# Mutating a nanobody against a DUF905 domain-containing protein

Target, a DUF905 domain-containing protein from Gammaproteobacteria: MNEARAVLPDDTFTREQAEAVAAQYTNVVTEEGQGAHFRLVLLHEGFMTWWAWNFEQGSRGEINHAIKRYGIRKSQ

Starting nanobody: QVQLVESGGGSVQPGESLRLSCQASGRAISLLLVAWYRQAPGKQRELVARIMLDGSTHYGDSAWGRFTISRDNTRNTVYLQMTSLNVEDTAVYYCNGNNARFDRATKKSSYWGRGTQVTVSS

In silico complex, binder last:
């Protein structure tokens, strides 16, 4: 069984993709917005430091980089 | 209850400037992370600018070098100063406010204004 590896895609992303990313870290969460909008949020000691809405294009590298650098992986 | 009201939109000619305002009520602007987004007809909403609690700013590609986001805590307002406007800047501009402390129980940190129209035409 292959271990799941999830980062946000280069483009817009689905709720399932965001949840797969958030599941890997203690300080990354999903949040529902208005209508079909939702986002991935990076936290530091409870404070929001970065986010990416599902409709944004061209900013996925920044959120993925921030999560790689500051994400606190869940213990395995 | 947090509310955000945008103002300052209007019709201008290419090359002119506008300053948009986003006034918060129900919470001090100093406790919010604020961003400006815009949406032109038929396009997806896109980031224009954001300002973090520490005052650091980030700009979308379309705004870089022409727009400036700023915050005035005494007026409970965030501004977007737009210069060198062109027809591609025509859009509804939305203020997005975010509670700096994320409430994991409610997962409700985000607020949107109704938007203000900016139209650039010759």
């Amino acid at each position: 069984m292959n271990e799941a590896r999830a980062v946000l895609p280069d483009d817009t992303f689905t709720r399932e993709q965001a949840e797969a990313v958030a599941a890997q870290y203690t300080n990354v969460v999903t949040e529902e917005g208005q209508g079909a909008h939702f986002r991935l949020v990076l936290l530091h000691e409870g404070f929001m430091t970065w986010w990416a809405w599902n409709f944004e294009q061209g900013s996925r590298g920044e959120i993925n980089h921030a999560i790689k650098r500051y994400g606190i992986r869940k213990s395995q | 209850q947090v509310q955000l009201v945008e103002s300052g939109g209007g019709s201008v000619q290419p090359g002119e400037s506008l300053r948009l305002s986003c006034q918060a009520s129900g919470r001090a602007i100093s406790l919010l992370l604020v961003a400006w987004y815009r949406q032109a007809p038929g396009k997806q909403r896109e980031l224009v600018a954001r300002i973090m609690l520490d005052g650091s700013t980030h700009y979308g590609d379309s705004a870089w070098g022409r727009f400036t986001i700023s915050r005035d805590n005494t007026r409970n307002t965030v501004y977007l100063q737009m210069t060198s406007l062109n027809v591609e800047d025509t859009a509804v501009y939305y203020c997005n406010g975010n509670n700096a402390r994320f409430d994991r129980a409610t997962k409700k940190s985000s607020y949107w204004g109704r938007g203000t129209q900016v139209t650039v035409s010759s």

The site lay mostly on the target's β-strands. It combined a hydrophobic patch (Val29, Leu43, Met48), an aromatic stretch (Phe47, Trp50, Trp51, Trp53, Phe55) and the charged Glu31, Arg39 and Glu56. The nanobody's CDR3 covered the patch, while its other CDRs and framework lay along the aromatic stretch.

All structures and binding effects here were computed, not observed. Numbering is sequential along each chain, with no antibody scheme. Each design was compared with its parent, the best sequence up to that point.

## Design 1: N98K and R101Q

In CDR3, Asn98 hydrogen-bonded to target Arg39 and touched Met48, while binder Arg101 rested on target Phe47. With these mutations, predicted association deteriorated sharply, and the parent was kept. No reliable pose emerged, so contacts could not explain the loss.

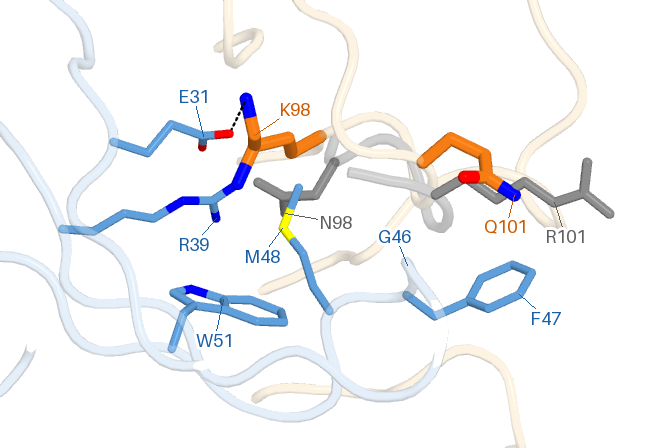
N98K and R101Q, with old side chains gray, new ones orange and target residues, including Arg39, Phe47 and Met48, blue. Each close-up shows one of several predicted models, with close polar atoms joined by dashes; only those that persist from model to model count as bonds in the text.

## Design 2: R101E and F102Y

Binder Arg101 lay against target Phe47. Its neighbor Phe102 covered target Val29, Glu31 and Leu43 and made a backbone hydrogen bond with Gly46. The predicted consequence was strengthened binding, and this became the parent.

Glu101 still touched target Phe47. Tyr102 kept the old contacts, reached target Val41 and Met48, and hydrogen-bonded to Glu31, although binder Ser109 and Ser110 lost their backbone bonds to that glutamate. Tyrosine plausibly suited a greasy patch with a carboxylate at its edge, but its effect was not isolated.

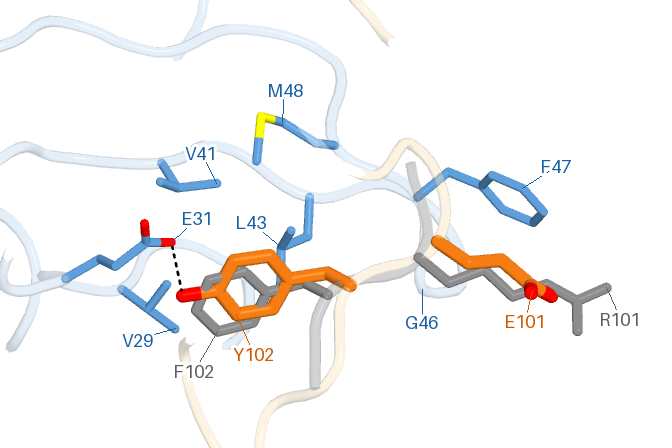
F102Y and R101E with target Val29, Glu31, Val41, Leu43 and Phe47.

## Design 3: E101R and S109N

In CDR3, Glu101 touched target Phe47, and Ser109 now hydrogen-bonded to target Glu31 and Arg39. The pair strengthened modelled binding and was carried forward. The restored Arg101 stayed on target Phe47, while Asn109 only grazed target Glu31, Arg39 and Met48. These contacts did not explain the gain.

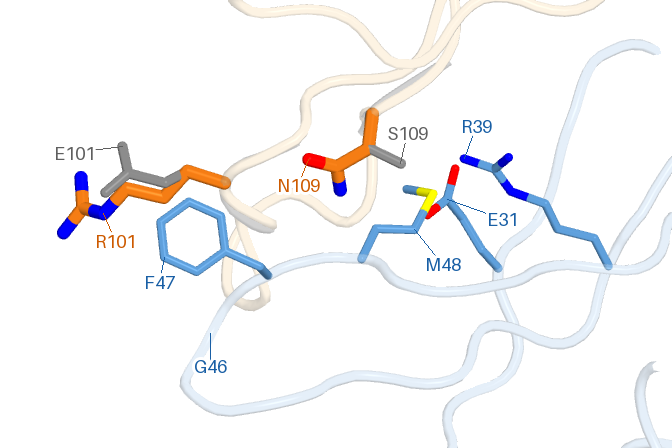
S109N and E101R with target Glu31, Arg39 and Phe47.

## Design 4: Y102G and S110G

Binder Tyr102 filled the hydrophobic patch, and Ser110, late in CDR3, touched target Trp53. With both replaced by glycine, computed association deteriorated greatly, so the parent stayed. Gly102 retained only the backbone bond to target Gly46, and Gly110 left target Trp53. Lost ring packing and a floppier loop were likely causes.

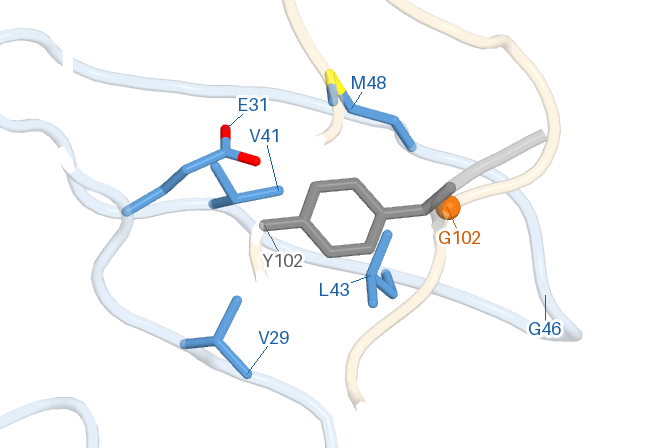
Y102G with target Val29, Glu31, Val41, Leu43 and Met48.

## Design 5: R101K and R104N

In CDR3, Arg101 contacted target Phe47, and Arg104 hydrogen-bonded to the backbone of target Thr26. The predicted result was roughly preserved binding, and the parent remained. Lys101 kept its predecessor's contact, but Asn104 disengaged and binder Lys107 lost its bond to the backbone of target Thr30. Both hydrogen bonds therefore looked dispensable.

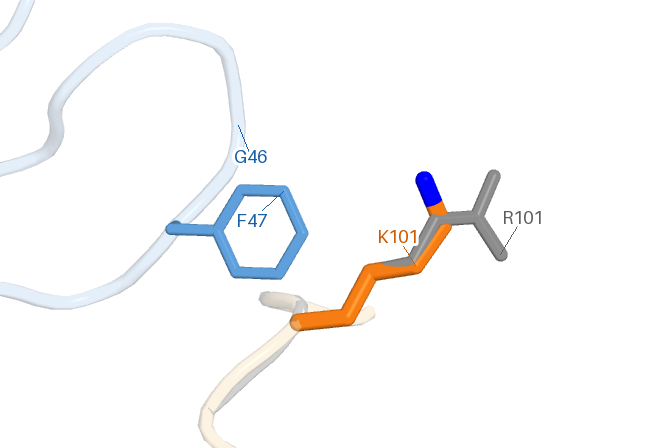
R101K beside target Gly46 and Phe47.

## Design 6: R50F and Y102F

Arg50 in CDR2 lay against target Trp50 and Trp51, bonding to the latter's backbone. Binder Tyr102 covered the patch and bonded to target Glu31. The mutations left predicted binding about unchanged and were not kept.

Phe50 made no lasting contact. Phe102 preserved the packing without the hydroxyl bond, while binder Asn109 gained a bond to target Glu31. This suggested that the ring mattered more than its hydroxyl.

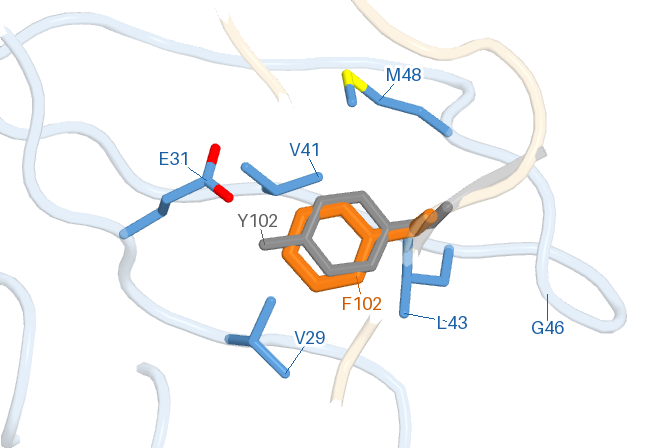
Y102F with target Val29, Glu31, Val41, Leu43 and Met48.

## Design 7: A35F and S110T

Ala35 in CDR1 touched target Trp51, and binder Ser110 touched target Trp53. With these mutations, modelled association seemed to hold, and the parent stayed. Both contacts survived, and Thr110 added packing against target Arg39 and a backbone bond to Glu31. However, framework Tyr37 lost its contacts with both target tryptophans, so gains and losses may have cancelled.

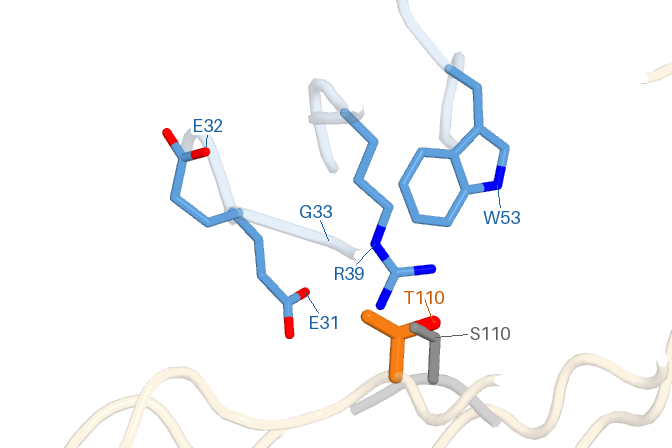
S110T with target Glu31, Arg39 and Trp53.

## Design 8: R50S and N109H

Binder Arg50 engaged target Trp50 and Trp51, while Asn109 in CDR3 brushed target Glu31, Arg39 and Met48. The consequence was weaker predicted binding, and the pair was dropped. Ser50 lost contact, and His109 remained marginal. Phe50 had also disengaged in design 6 without a net penalty, so the missing arginine contacts were an incomplete explanation.

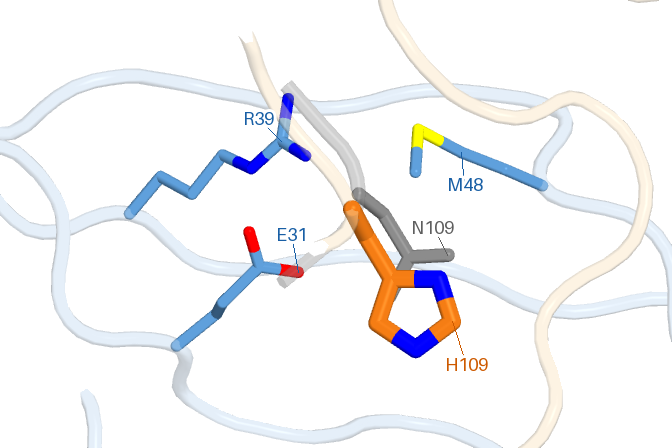
N109H with target Glu31, Arg39 and Met48.

## Design 9: N96A and N99Y

These CDR3 asparagines hardly reached the target, Asn96 at its Trp51 and Trp53, and Asn99 at its Met48. Replacing them weakened computed binding, so the parent stood. Ala96 made no stable contact, Tyr99 gained nothing, and binder Asn98 came off target Trp51. One or both asparagines may have supported the loop's shape.

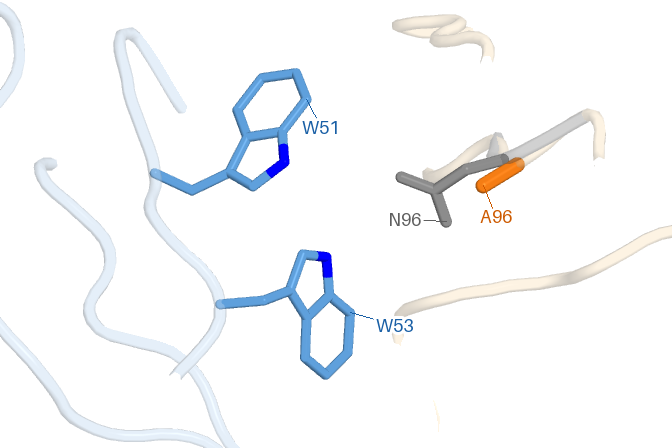
N96A near target Trp51 and Trp53.

## Design 10: N96Y and K107S

In CDR3, Asn96 skimmed target Trp51 and Trp53, and Lys107 bonded to the backbone of target Thr30. With this pair, predicted association deteriorated, and neither was retained.

Tyr96 packed against both tryptophans and hydrogen-bonded to target Arg39 and Trp53. Binder Ser107 lost the lysine's bond, and Ser110 came off target Trp53. The large ring may have crowded its neighbors despite its new contacts.

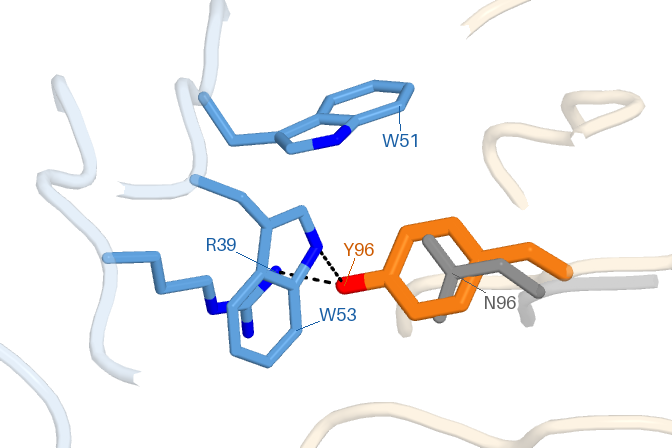
N96Y with target Arg39, Trp51 and Trp53.

## Design 11: Y102F and N109Y

Binder Tyr102 occupied the hydrophobic patch, with Asn109 loosely beside target Glu31, Arg39 and Met48. The modelled consequence was greatly weakened binding, and the parent was kept.

Tyr109 settled on target Glu31, Leu43 and Met48, while binder Phe102 lost its hold on the target. Since Phe102 had packed well in design 6, the new tyrosine probably competed for the same space.

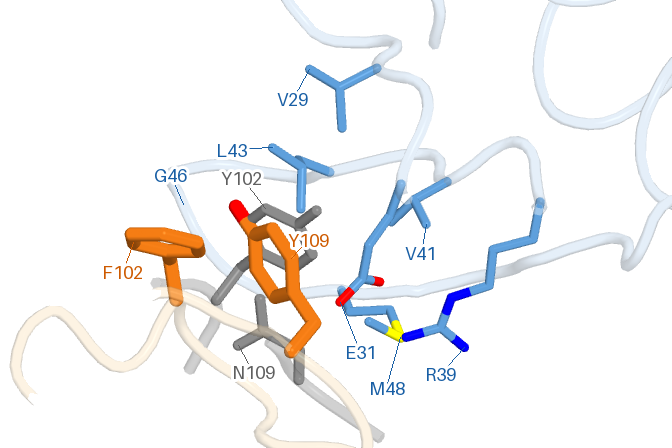
Y102F and N109Y with target Glu31, Leu43 and Met48.

## Design 12: A100S and S110T

In CDR3, Ala100 paired its backbone with that of target Met48, and Ser110 touched target Trp53. The mutations left expected binding essentially unchanged and were not adopted. Both interactions persisted, as seemed reasonable for small substitutions, particularly at a backbone contact.

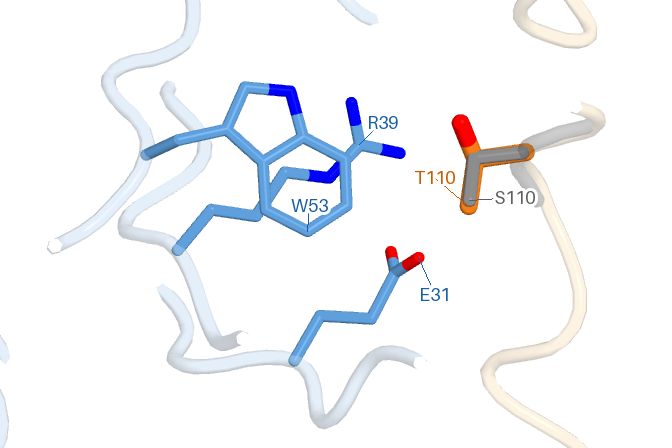
S110T beside target Glu31, Arg39 and Trp53.

## Design 13: A35M and K107R

On the binder, Ala35 contacted target Trp51, and Lys107 bonded to target Thr30. With these replacements, predicted association held, and the parent remained. Met35 stayed on target Trp51, while Arg107 merely brushed target Glu31. As in design 7, framework Tyr37 lost its tryptophan contacts and Arg45 gained target Gln34 and His37. Bulk at binder position 35 apparently shifted the interface without improving it.

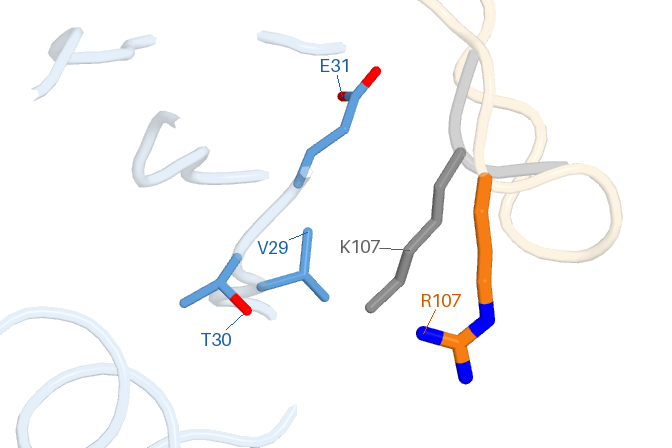
K107R with target Val29, Thr30 and Glu31.

## Design 14: R101E and Y102V

Binder Arg101 rested on target Phe47, and Tyr102 spanned the hydrophobic patch. The computed result was weakened binding, so the pair was discarded. Glu101 kept its contact, but Val102 packed against only target Leu43 and Met48, losing Val29, Glu31 and Val41. Valine was probably too short to cover the patch.

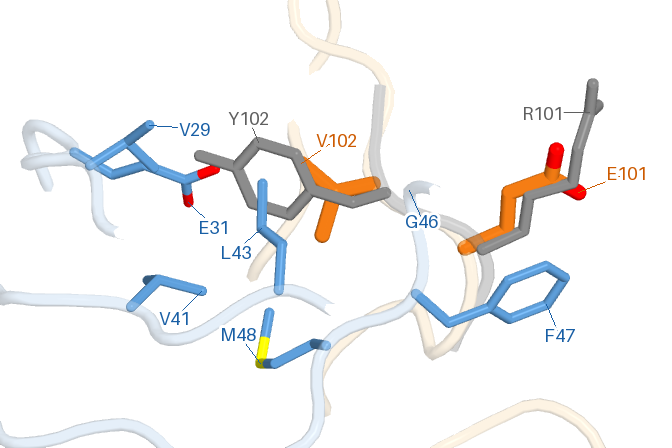
Y102V and R101E with target Val29, Glu31, Leu43, Phe47 and Met48.

## Design 15: L33G and R50F

Leu33 in CDR1 bridged target Met48 and Trp51, and binder Arg50 engaged target Trp50 and Trp51. The mutations severely weakened predicted binding, leaving the parent in place. Gly33 lost contact, Phe50 reached only target Trp51, and binder His58 left target Trp50. Because R50F had been tolerated in design 6, losing the leucine's hydrophobic packing seemed the likelier cause.

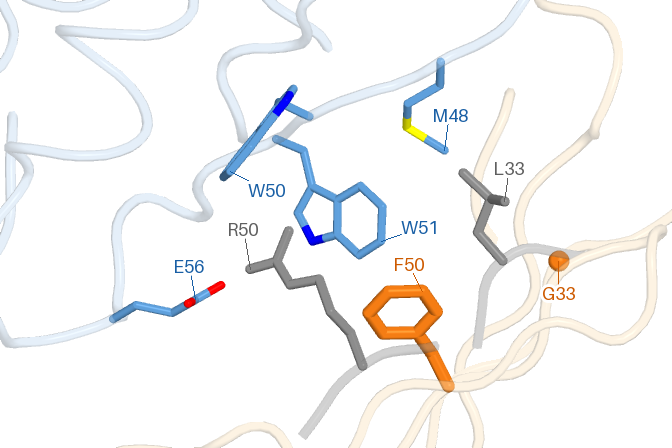
R50F and L33G with target Met48, Trp50, Trp51 and Glu56.

## Design 16: M52L and S110A

Met52 in CDR2 touched target Thr49, and binder Ser110 touched target Trp53. With this pair, modelled association improved, and it became the parent.

Leu52 packed against target Trp50 and Trp51 instead, Ala110 stayed on target Trp53, and binder Asn109 gained a hydrogen bond to target Glu31. Both nonpolar replacements plausibly suited the indole rings, though their contributions could not be separated.

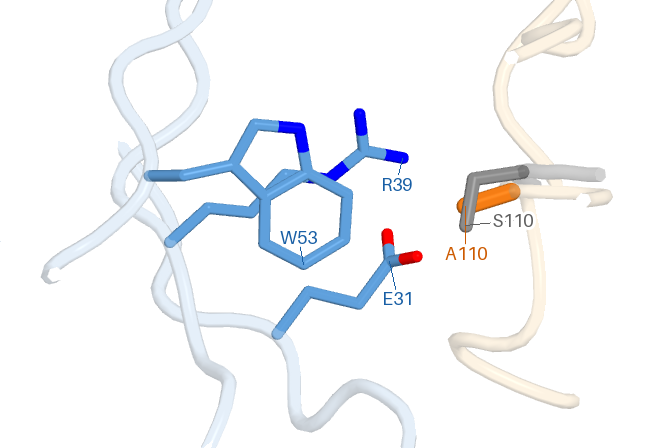
S110A with target Glu31, Arg39 and Trp53.

## Design 17: N98M and R101W

Binder Asn98 bonded to target Arg39 and touched Met48 and Trp51, while binder Arg101 lay on target Phe47. The predicted consequence was weaker binding, and the parent stayed. Met98 kept the packing without the hydrogen bond, and Trp101 contacted target Gly46 and Phe47. Together with design 1, this hinted that the asparagine's amide mattered, although position 101 changed both times.

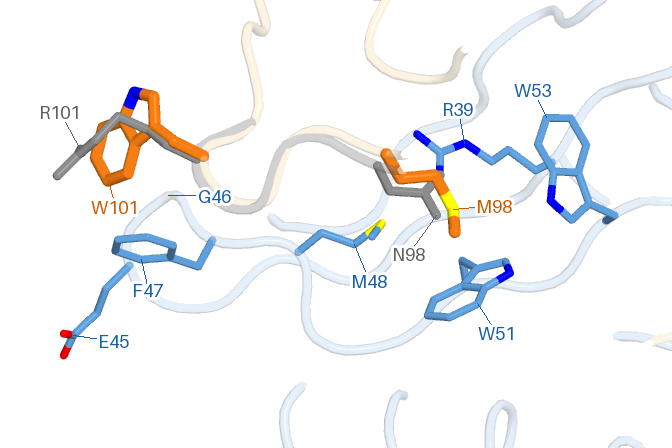
N98M and R101W with target Arg39, Phe47, Met48 and Trp51.

## Design 18: N96V and N109R

In CDR3, Asn96 grazed target Trp51 and Trp53, and Asn109 now bonded to target Glu31 through both backbone and side chain. The mutations greatly weakened computed binding and were dropped. Val96 disengaged, and Arg109 touched target Glu31 without either bond. Despite its complementary charge, arginine may have been too long, or too close to target Arg39.

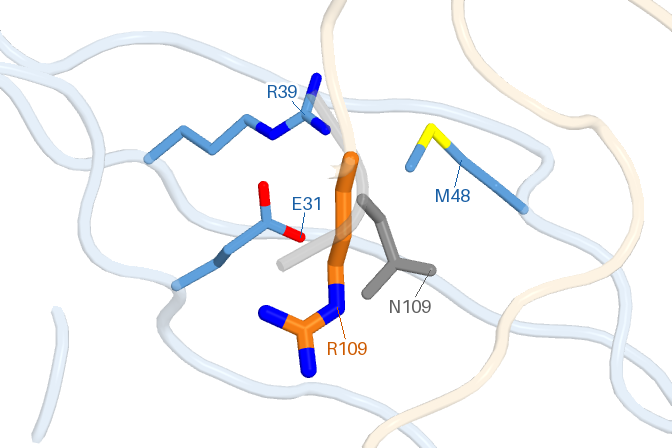
N109R with target Glu31, Arg39 and Met48.

## Design 19: L31G and R101E

Leu31 in CDR1 had no persistent target contact, and binder Arg101 touched target Phe47. With these mutations, predicted association seemed to hold, and the parent was retained. Gly31 remained off the interface and Glu101 kept the packing, suggesting that charge mattered little there.

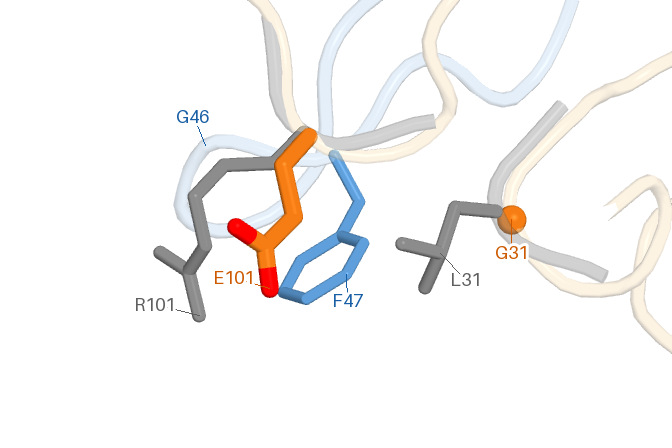
R101E and L31G, shown with target Gly46 and Phe47.

## The best design and what the predictions favored

Design 16 was best overall, carrying M52L, F102Y, S109N and S110A relative to the start. Its predicted binding was far better than the starting nanobody's, with moderate confidence in the modelled interface.

Final sequence: QVQLVESGGGSVQPGESLRLSCQASGRAISLLLVAWYRQAPGKQRELVARILLDGSTHYGDSAWGRFTISRDNTRNTVYLQMTSLNVEDTAVYYCNGNNARYDRATKKNAYWGRGTQVTVSS

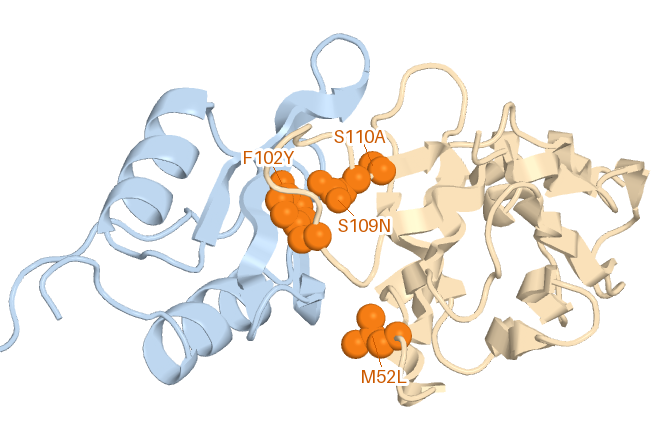
The final complex, with the target pale blue, the binder pale orange and side chains that differ from the start as orange spheres.

Because mutations came in pairs, preferences at single positions remained inferences. The predictions favored an aromatic ring at binder position 102, tyrosine or phenylalanine, over target Val29, Val41, Leu43 and Met48. Around it they favored compact polar residues in CDR3: Asn98 facing target Arg39, Asn109 facing target Glu31, and Asn96 despite its slight contact. Against the target's tryptophans, they favored binder Leu33, Leu52 and a small residue such as Ala110. Framework Tyr37, Arg45 and Trp112 also lined the aromatic stretch but were never varied.

Binder positions 31, 35, 100, 101, 104 and 107 each tolerated some substitution, and results at Arg50 were mixed. The changes to avoid, by these predictions, were shrinking binder residues 33 or 102, replacing Asn96 or Asn98, and putting a bulky side chain at 109.